Engineer: The target is the mRNA interferase RelE/StbE from Bacillales, and the binder is an 89-residue helical minibinder.

Target sequence: MYEILLSKGAEKFVRKQDVPTKKRIKKALLDLAEDPHNNILDTKKLSTGDMRLRVGKFRVIYELDNENIIIHVLDIGSRGQVYK

Starting binder: MSPRARARRNARARSRLLRRLVRGDISFTERDRRELEAAAREFHIPEPARLMEEGYREAQRRGRASPESIAAIRASIREQSRKAMALLD

Co-folded model of the target and the binder:
């Protein structure tokens, strides 16, 4: 199971969210950590080389470190915030 | 570049430094070494300056990363991962 590290920006975003939103993000992140290649998860590779996980109207921007079994969450935000 | 895009770029660079450190890489430039503390802080590793400097110094003295240094860094990563999930409760 991958360890998940949140950037400062991602942590700041999470702390602002209500409980239902936090639970939805947690479920998605735990599923990602269990199997980052799970076909059920809505993931894609961005032109920057980063990966993106869609969680409802939110996007999780991350990098996989398969050698060390770590997911580095670089940013979390709404579609409009993340894609600017 | 927007502040958000800049923050994401910085987090990306810092995640790559941490991945090299966890892998046991000891070929850091002086610039990279100055950035290791910022990289640790980016991902909430406690006591980042002392822990990173002691681990890096030990690796340089031996010519390779010690298993003890790698284990300590990984333990910190596991603890921060647990705390990250707790923020989502």
């Amino acid at each position: 199971m991958y360890e998940i590290l949140l950037s400062k920006g991602a942590e700041k975003f999470v702390r602002k969210q209500d409980v239902p939103t936090k639970k939805r993000i947690k479920k998605a992140l735990l599923d990602l950590a269990e199997d980052p290649h799970n076909n059920i998860l809505d993931t894609k590779k961005l032109s920057t080389g980063d990966m993106r996980l869609r969680v409802g109207k939110f996007r999780v921007i991350y990098e996989l470190d398969n050698e060390n079994i770590i997911i580095h969450v670089l940013d979390i935000g709404s579609r409009g915030q993340v894609y600017k | 570049m927007s502040p958000r895009a800049r923050a994401r770029r910085n987090a990306r660079a810092r995640s790559r430094l941490l991945r090299r450190l966890v892998r046991g890489d000891i070929s850091f430039t002086e610039r990279d070494r100055r950035e290791l503390e910022a990289a640790a802080r980016e991902f909430h590793i406690p006591e980042p300056a002392r822990l990173m400097e002691e681990g890096y110094r030990e690796a340089q003295r031996r010519g390779r990363a010690s298993p003890e240094s790698i284990a300590a860094i990984r333990a910190s990563i596991r603890e921060q991962s647990r705390k990250a999930m707790a923020l989502l409760d």

Where does the binder sit?

Analyst: Its helix 1 lies across target strands bearing Asp50, Glu63 and Asp75. The end of helix 2 meets target Leu5 through Lys8, and helix 4 runs from target Glu3 toward the target's helices. Every structure and binding outcome here is a prediction from a modelled interface, not a measurement.

Engineer: Is L88M predicted to strengthen the binder's hold?

Analyst: No, predicted binding stays roughly where it was. Binder Leu88, on helix 4, nestles among target Val14, Lys22, Ile25 and Lys26. Methionine keeps those neighbours and also reaches Leu29, to no evident benefit. The starting design remains the reference, meaning the best so far.

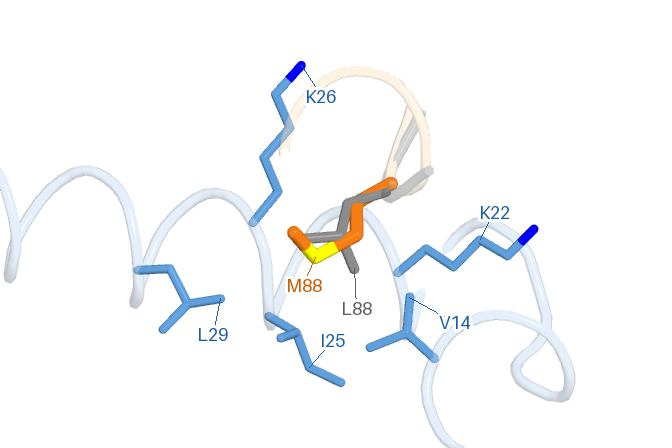
L88M, with the old side chain gray, the new one orange, and target Val14, Lys22, Ile25, Lys26 and Leu29 blue. Dashes in these pictures mark polar contacts in a single prediction; only those that persist from model to model count as bonds in the text.

Engineer: How does the R23H/L88F variant compare with the reference?

Analyst: It is predicted to bind much as the reference does. On helix 1, binder His23 trades arginine's salt bridge to target Glu67 for a hydrogen bond. Binder Phe88 adds target Leu29, as methionine did, so that patch seems to have room for a ring. Neither swap is kept.

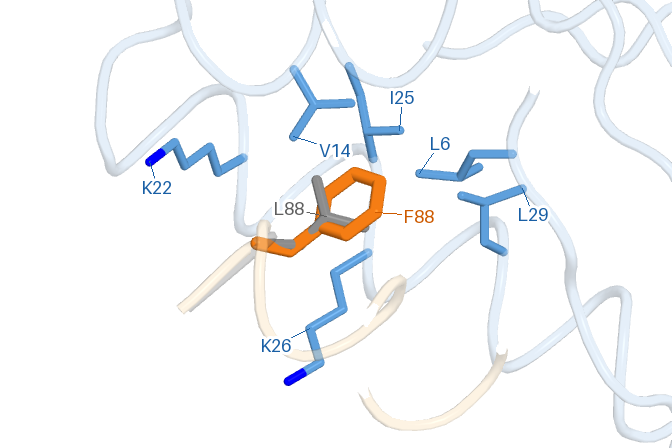
L88F among target Leu6, Val14, Lys22, Ile25, Lys26 and Leu29.

Engineer: Is the binder expected to be worse after E42P/F43N?

Analyst: Yes, it is predicted to bind far worse. At the end of helix 2, binder Glu42 forms a backbone-to-backbone hydrogen bond with target Lys8, while binder Phe43 rests against target Leu5, Leu6, Ser7 and His72. Proline, which has no backbone NH, only grazes Lys8, and asparagine finds no lasting partner. Either loss could matter, and both swaps are dropped.

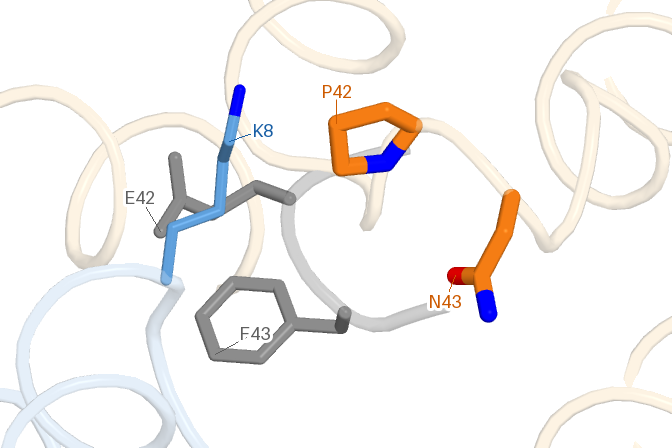
E42P/F43N near target Lys8, with the old binder laid onto the new pose.

Engineer: Does Q80H strengthen predicted binding?

Analyst: No, predicted binding gets weaker, so the reference stands. Binder Gln80, on helix 4, brushes target Ile4 and Leu5, whereas histidine makes no consistent contact. Binder His44 also loses its touch on target Lys8 and its hydrogen bond to the Leu6 backbone. R23H/L88F loses those too without penalty, so the contacts explain this poorly.

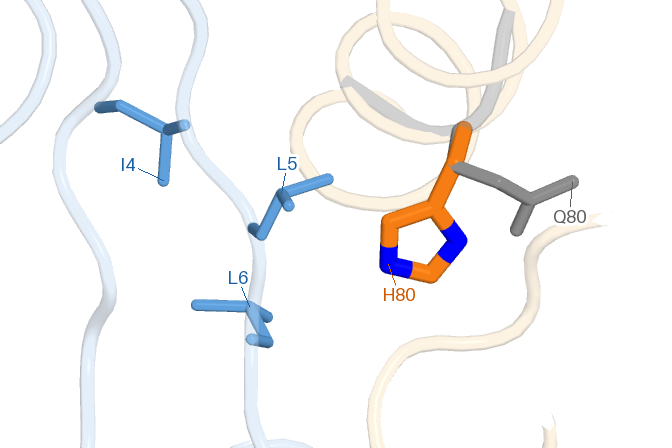
Q80H beside target Ile4, Leu5 and Leu6.

Engineer: Describe how the R19L variant compares.

Analyst: It is modelled to bind more weakly than the reference. Binder Arg19, on helix 1, makes a salt bridge with target Glu63 and a backbone hydrogen bond to Asn68. Leucine gives up both, though it lies against target Asp65, Ile70 and His72. A positive charge probably suits this acidic surface better than a hydrocarbon does, and arginine stays.

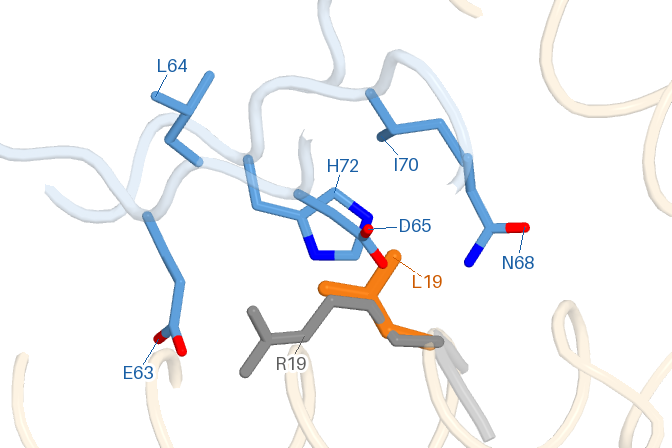
R19L with target Glu63, Asp65, Asn68, Ile70 and His72.

Engineer: Is R8Y/R74L a worse binder in the predictions?

Analyst: No, it is expected to bind about the same. On helix 1, binder Tyr8 loses arginine's salt bridge to target Asp75 and its bond to the Val82 backbone, but hydrogen-bonds to Asp50 and leans on Ile61 and Leu74. On helix 4, binder Leu74 touches target Asn68 instead of bonding to its backbone. Gains and losses may cancel, and neither swap is kept.

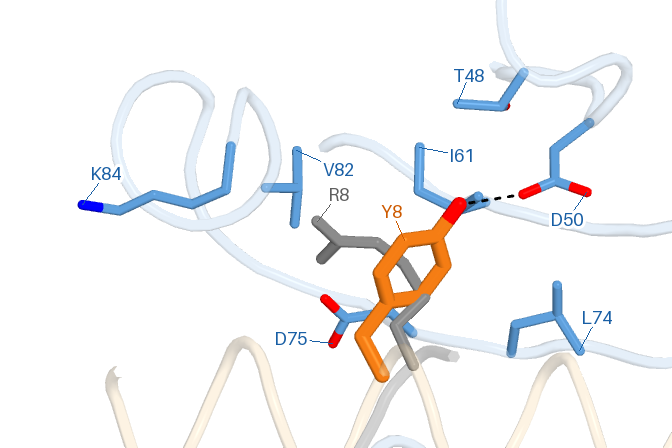
R8Y with target Asp50, Ile61, Leu74, Asp75 and Val82.

Engineer: Does H44N/K83P tighten the modelled hold?

Analyst: No, predicted binding gets much weaker, and the variant is dropped. In the loop after helix 2, binder Asn44 hydrogen-bonds to target Lys8 and Glu11 but lacks histidine's bond to the Leu6 backbone. Binder position 83 has no stable target contact either way. It lies within helix 4, however, which proline could distort. That is a plausible cause, though the swaps aren't separated.

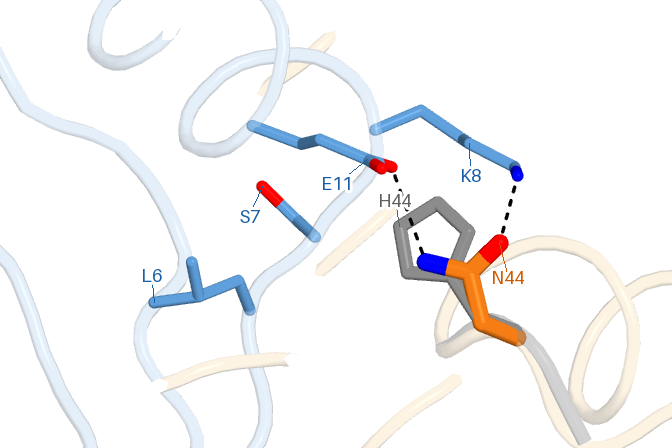
H44N beside target Leu6, Ser7, Lys8 and Glu11.

Engineer: How does R23N/L87I fare against the reference?

Analyst: Its predicted binding is about level, so the reference stands. Binder Asn23 gives up the salt bridge to target Glu67 and hydrogen-bonds to Asn68, suggesting that the bridge is dispensable. On helix 4, binder Ile87 sits against target Glu11 and Arg15, as the similarly sized leucine does.

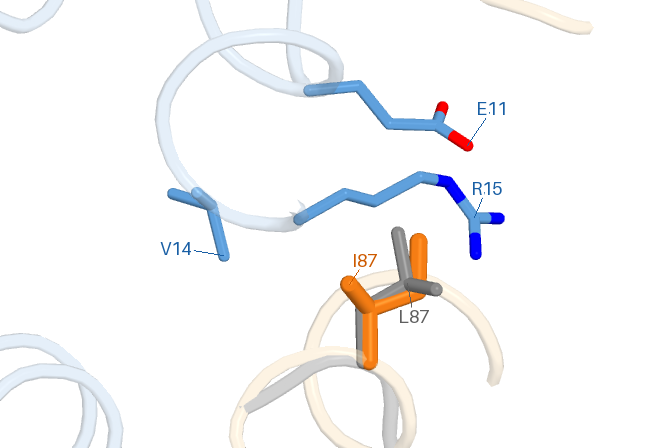
L87I beside target Glu11, Val14 and Arg15.

Engineer: Is the binder predicted to be worse after F43N alone?

Analyst: Yes, it is predicted to bind far worse. The small polar amide loses the ring's contacts with target Leu5, Leu6, Ser7 and His72, and binder Glu42 slips off Ser7. This swap is thus enough for a large loss without E42P. Binder Phe43 appears to be a hydrophobic anchor, and it stays.

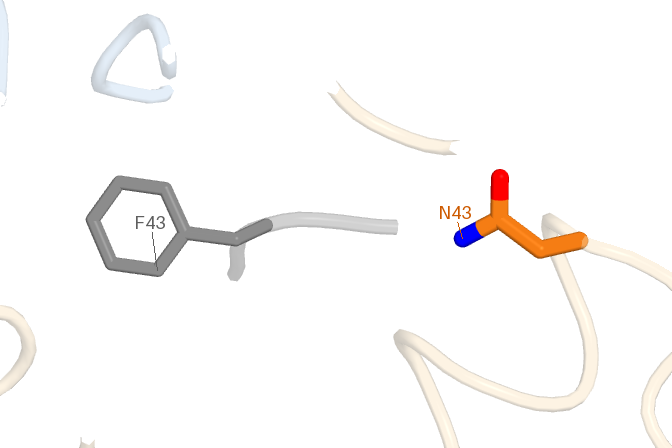
F43N, with the old binder laid onto the new pose and no target residue close enough to draw.

Engineer: Is R62S/S81N expected to strengthen the hold?

Analyst: Yes, it strengthens predicted binding and becomes the reference. On helix 4, binder Asn81 keeps serine's hydrogen bonds to target Glu3 and the Ile4 backbone, though it no longer packs against Ile4. Binder position 62, on helix 3, has no regular target partner before or after. Elsewhere, binder Leu87 gains target Val14, while binder Arg78 and Met85 lose target Glu3 and Leu29 respectively. None of this clearly explains the gain.

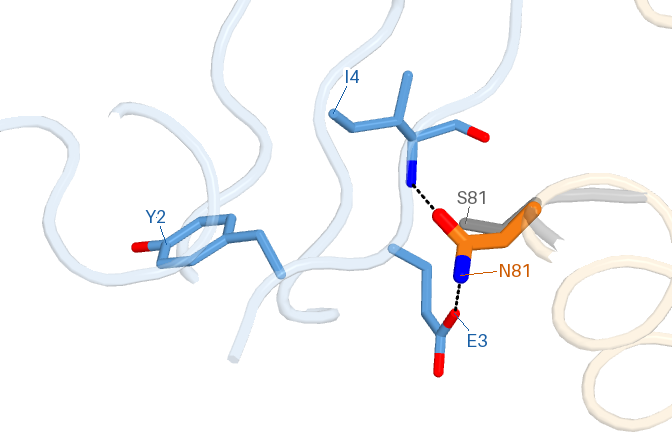
S81N beside target Tyr2, Glu3 and Ile4.

Engineer: Describe I77L against that new reference.

Analyst: It is predicted to bind more weakly. Binder Ile77, on helix 4, fits against target Glu3, Leu5 and Ile70. Leucine keeps the hydrophobic partners but loses Glu3, which binder Arg78 picks up. As the side chains are isomers, the position of the branch probably matters. Isoleucine stays.

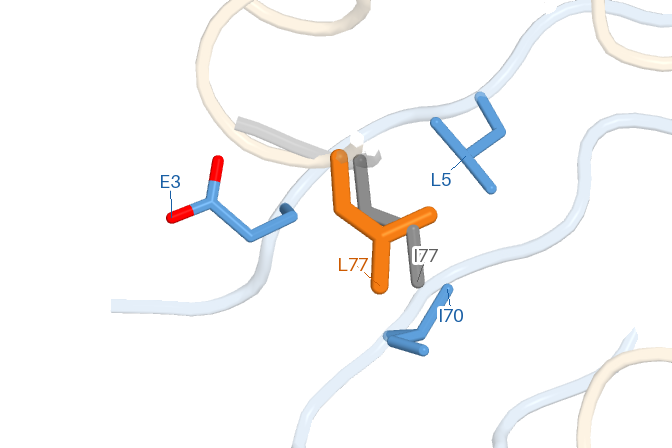
I77L against target Glu3, Leu5 and Ile70.

Engineer: Does E53L make for a worse predicted binder?

Analyst: No, it is predicted to bind better and becomes the reference. Binder position 53, on helix 3, holds no steady contact with the target in either form, yet helix 1's contacts shift. Binder Arg4 leaves target Ile76 and Gln81 for Ile61, binder Ala7 meets target Leu74, and binder Arg8 gains a salt bridge to target Asp50. Leucine may act indirectly, by changing how the binder's helices settle together.

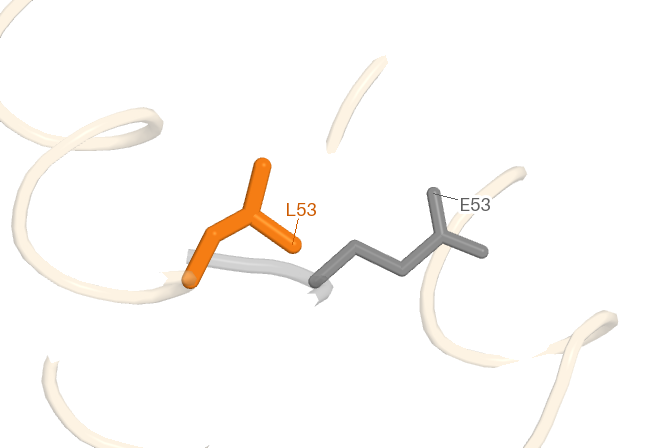
E53L, with no target residue close enough to draw.

Engineer: Does R14F/N81S strengthen binding in the model?

Analyst: Yes, predicted binding strengthens, and this variant is now the reference. On helix 1, binder Arg14 has a salt bridge to target Asp65 and a hydrogen bond to His72, while phenylalanine only skims Ile70 and His72. Binder position 81 returns to serine, still bonded to target Glu3 and the Ile4 backbone, and binder Met85 regains target Leu29. The contacts don't readily account for the improvement, and neither swap can take sole credit.

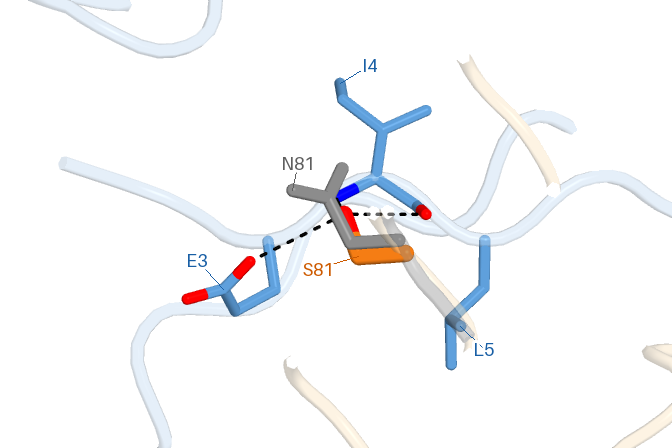
N81S beside target Glu3, Ile4 and Leu5.

Engineer: How does the Q80N/L88A variant compare?

Analyst: It is computed to bind about as the reference does, and isn't kept. The shorter binder Asn80 scarcely reaches target Leu5, which glutamine now rests on. Binder Ala88 retains target Lys22 and Lys26 but loses Val14 and Ile25. Bulk at binder position 88 seems less important than its snug fit suggests.

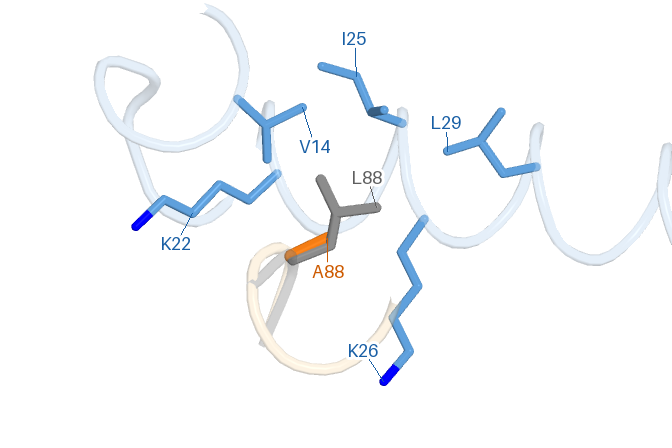
L88A among target Val14, Lys22, Ile25, Lys26 and Leu29.

Engineer: Is predicted binding worse after A11S/H44D?

Analyst: No, it is predicted to be about the same, and the reference stands. On helix 1, binder Ser11 adds a hydrogen bond to target His72, which alanine already touches. Binder Asp44 loses the hydrogen bond to target Glu11 and puts a like charge near it. These effects may offset each other, or both may be small. The tolerance here adds suspicion to the proline in H44N/K83P.

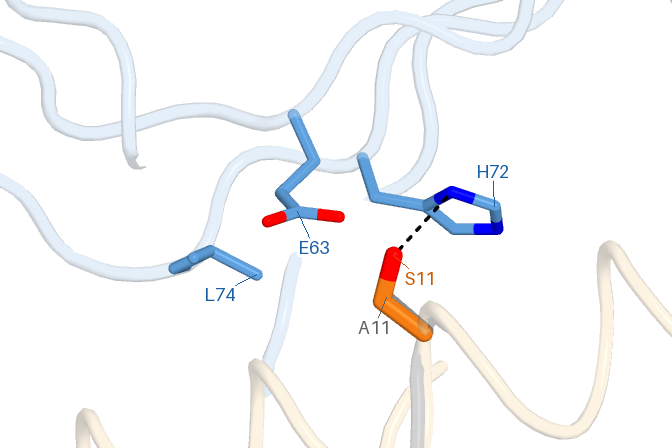
A11S near target Glu63, His72 and Leu74.

Engineer: Is R4F predicted to firm up the hold?

Analyst: No, modelled binding stays roughly where it was, so the swap is dropped. Early in helix 1, binder Arg4 touches target Ile61 and pairs with Asp75. Phenylalanine loses that salt bridge but covers Ile61 and Leu74, while binder Arg12 gains a bridge to target Asp50. This mixed acidic and hydrophobic patch seems to accept either chemistry.

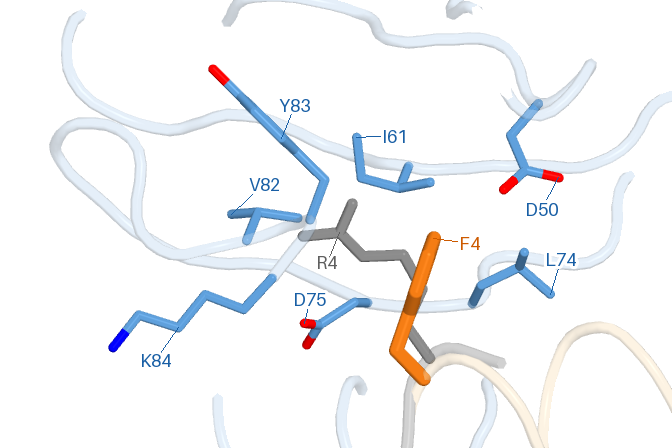
R4F with target Asp50, Ile61, Leu74 and Asp75.

Engineer: Describe R12K/L87E relative to the reference.

Analyst: It is expected to bind much like the reference, which stands. On helix 1, binder Lys12 preserves the positive charge and the salt bridge to target Glu63. Binder Glu87 replaces leucine's packing with a salt bridge to target Arg15, but sits close to target Glu11, so repulsion may cancel the attraction.

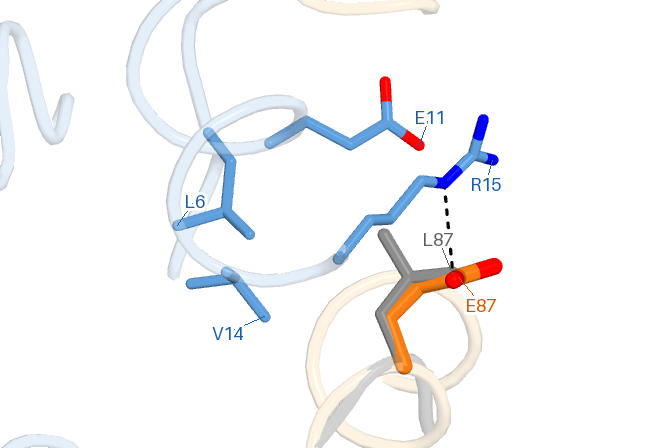
L87E near target Leu6, Glu11, Val14 and Arg15.

Engineer: Is the binder expected to be worse after R4A/L88F?

Analyst: No, it is predicted to bind about the same. Binder Ala4 loses the salt bridge and only brushes target Leu74 and Asp75. Binder Phe88 keeps leucine's partners and adds target Leu6 and Leu29. Both positions again look tolerant, and neither swap is kept.

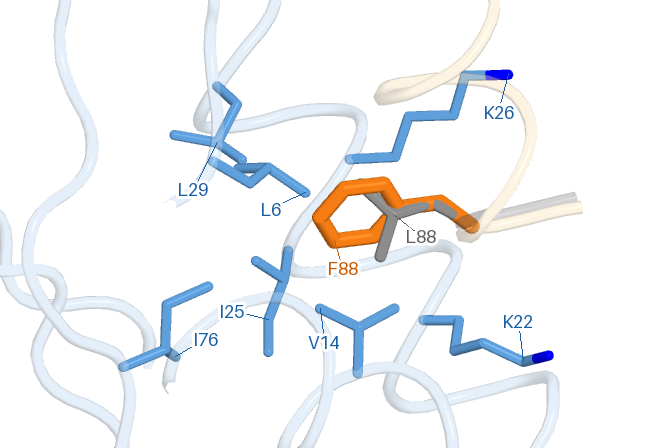
L88F among target Leu6, Val14, Lys22, Ile25, Lys26, Leu29 and Ile76.

Engineer: Which design comes out best overall?

Analyst: The one carrying R14F/E53L/R62S, with binder position 81 back at serine. It is predicted to bind far better than the start, and its interface is modelled with confidence.

Final binder: MSPRARARRNARAFSRLLRRLVRGDISFTERDRRELEAAAREFHIPEPARLMLEGYREAQRSGRASPESIAAIRASIREQSRKAMALLD

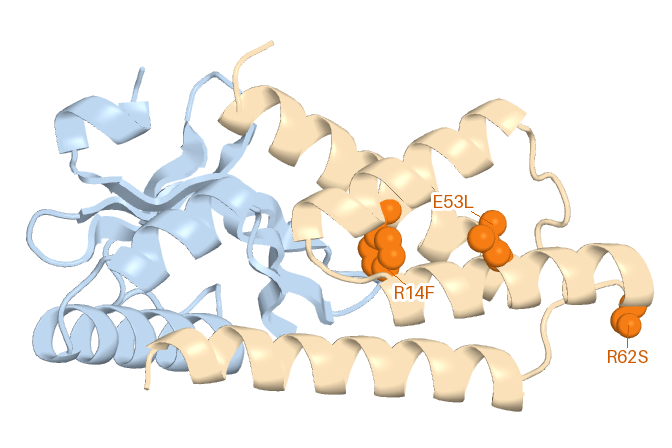
The final complex, with the target pale blue, the binder pale orange, and the side chains changed by R14F/E53L/R62S as orange spheres.

Engineer: So what does this target want from a binder?

Analyst: The predictions favor a large hydrophobic side chain like binder Phe43 against target Leu5, Leu6 and His72, beside binder Glu42's backbone bond to target Lys8. On helix 4, they favor isoleucine over leucine at 77, an amide over histidine at 80, and a small hydrogen-bonding residue at 81 for target Glu3 and the Ile4 backbone. On helix 1, they favor positive charge facing the acidic surface, particularly binder Arg19, although positions 4 and 23 are forgiving, as are 87 and 88 on helix 4.

They disfavor asparagine at binder position 43 and leucine at 19, and the variants with proline at 42 or 83 fare badly, though neither proline appears alone. They also favor binder Leu53, along with Phe14 and Ser62, which each arrive with another swap. These residues touch the target lightly at most, so positions outside the main contacts deserve attention too.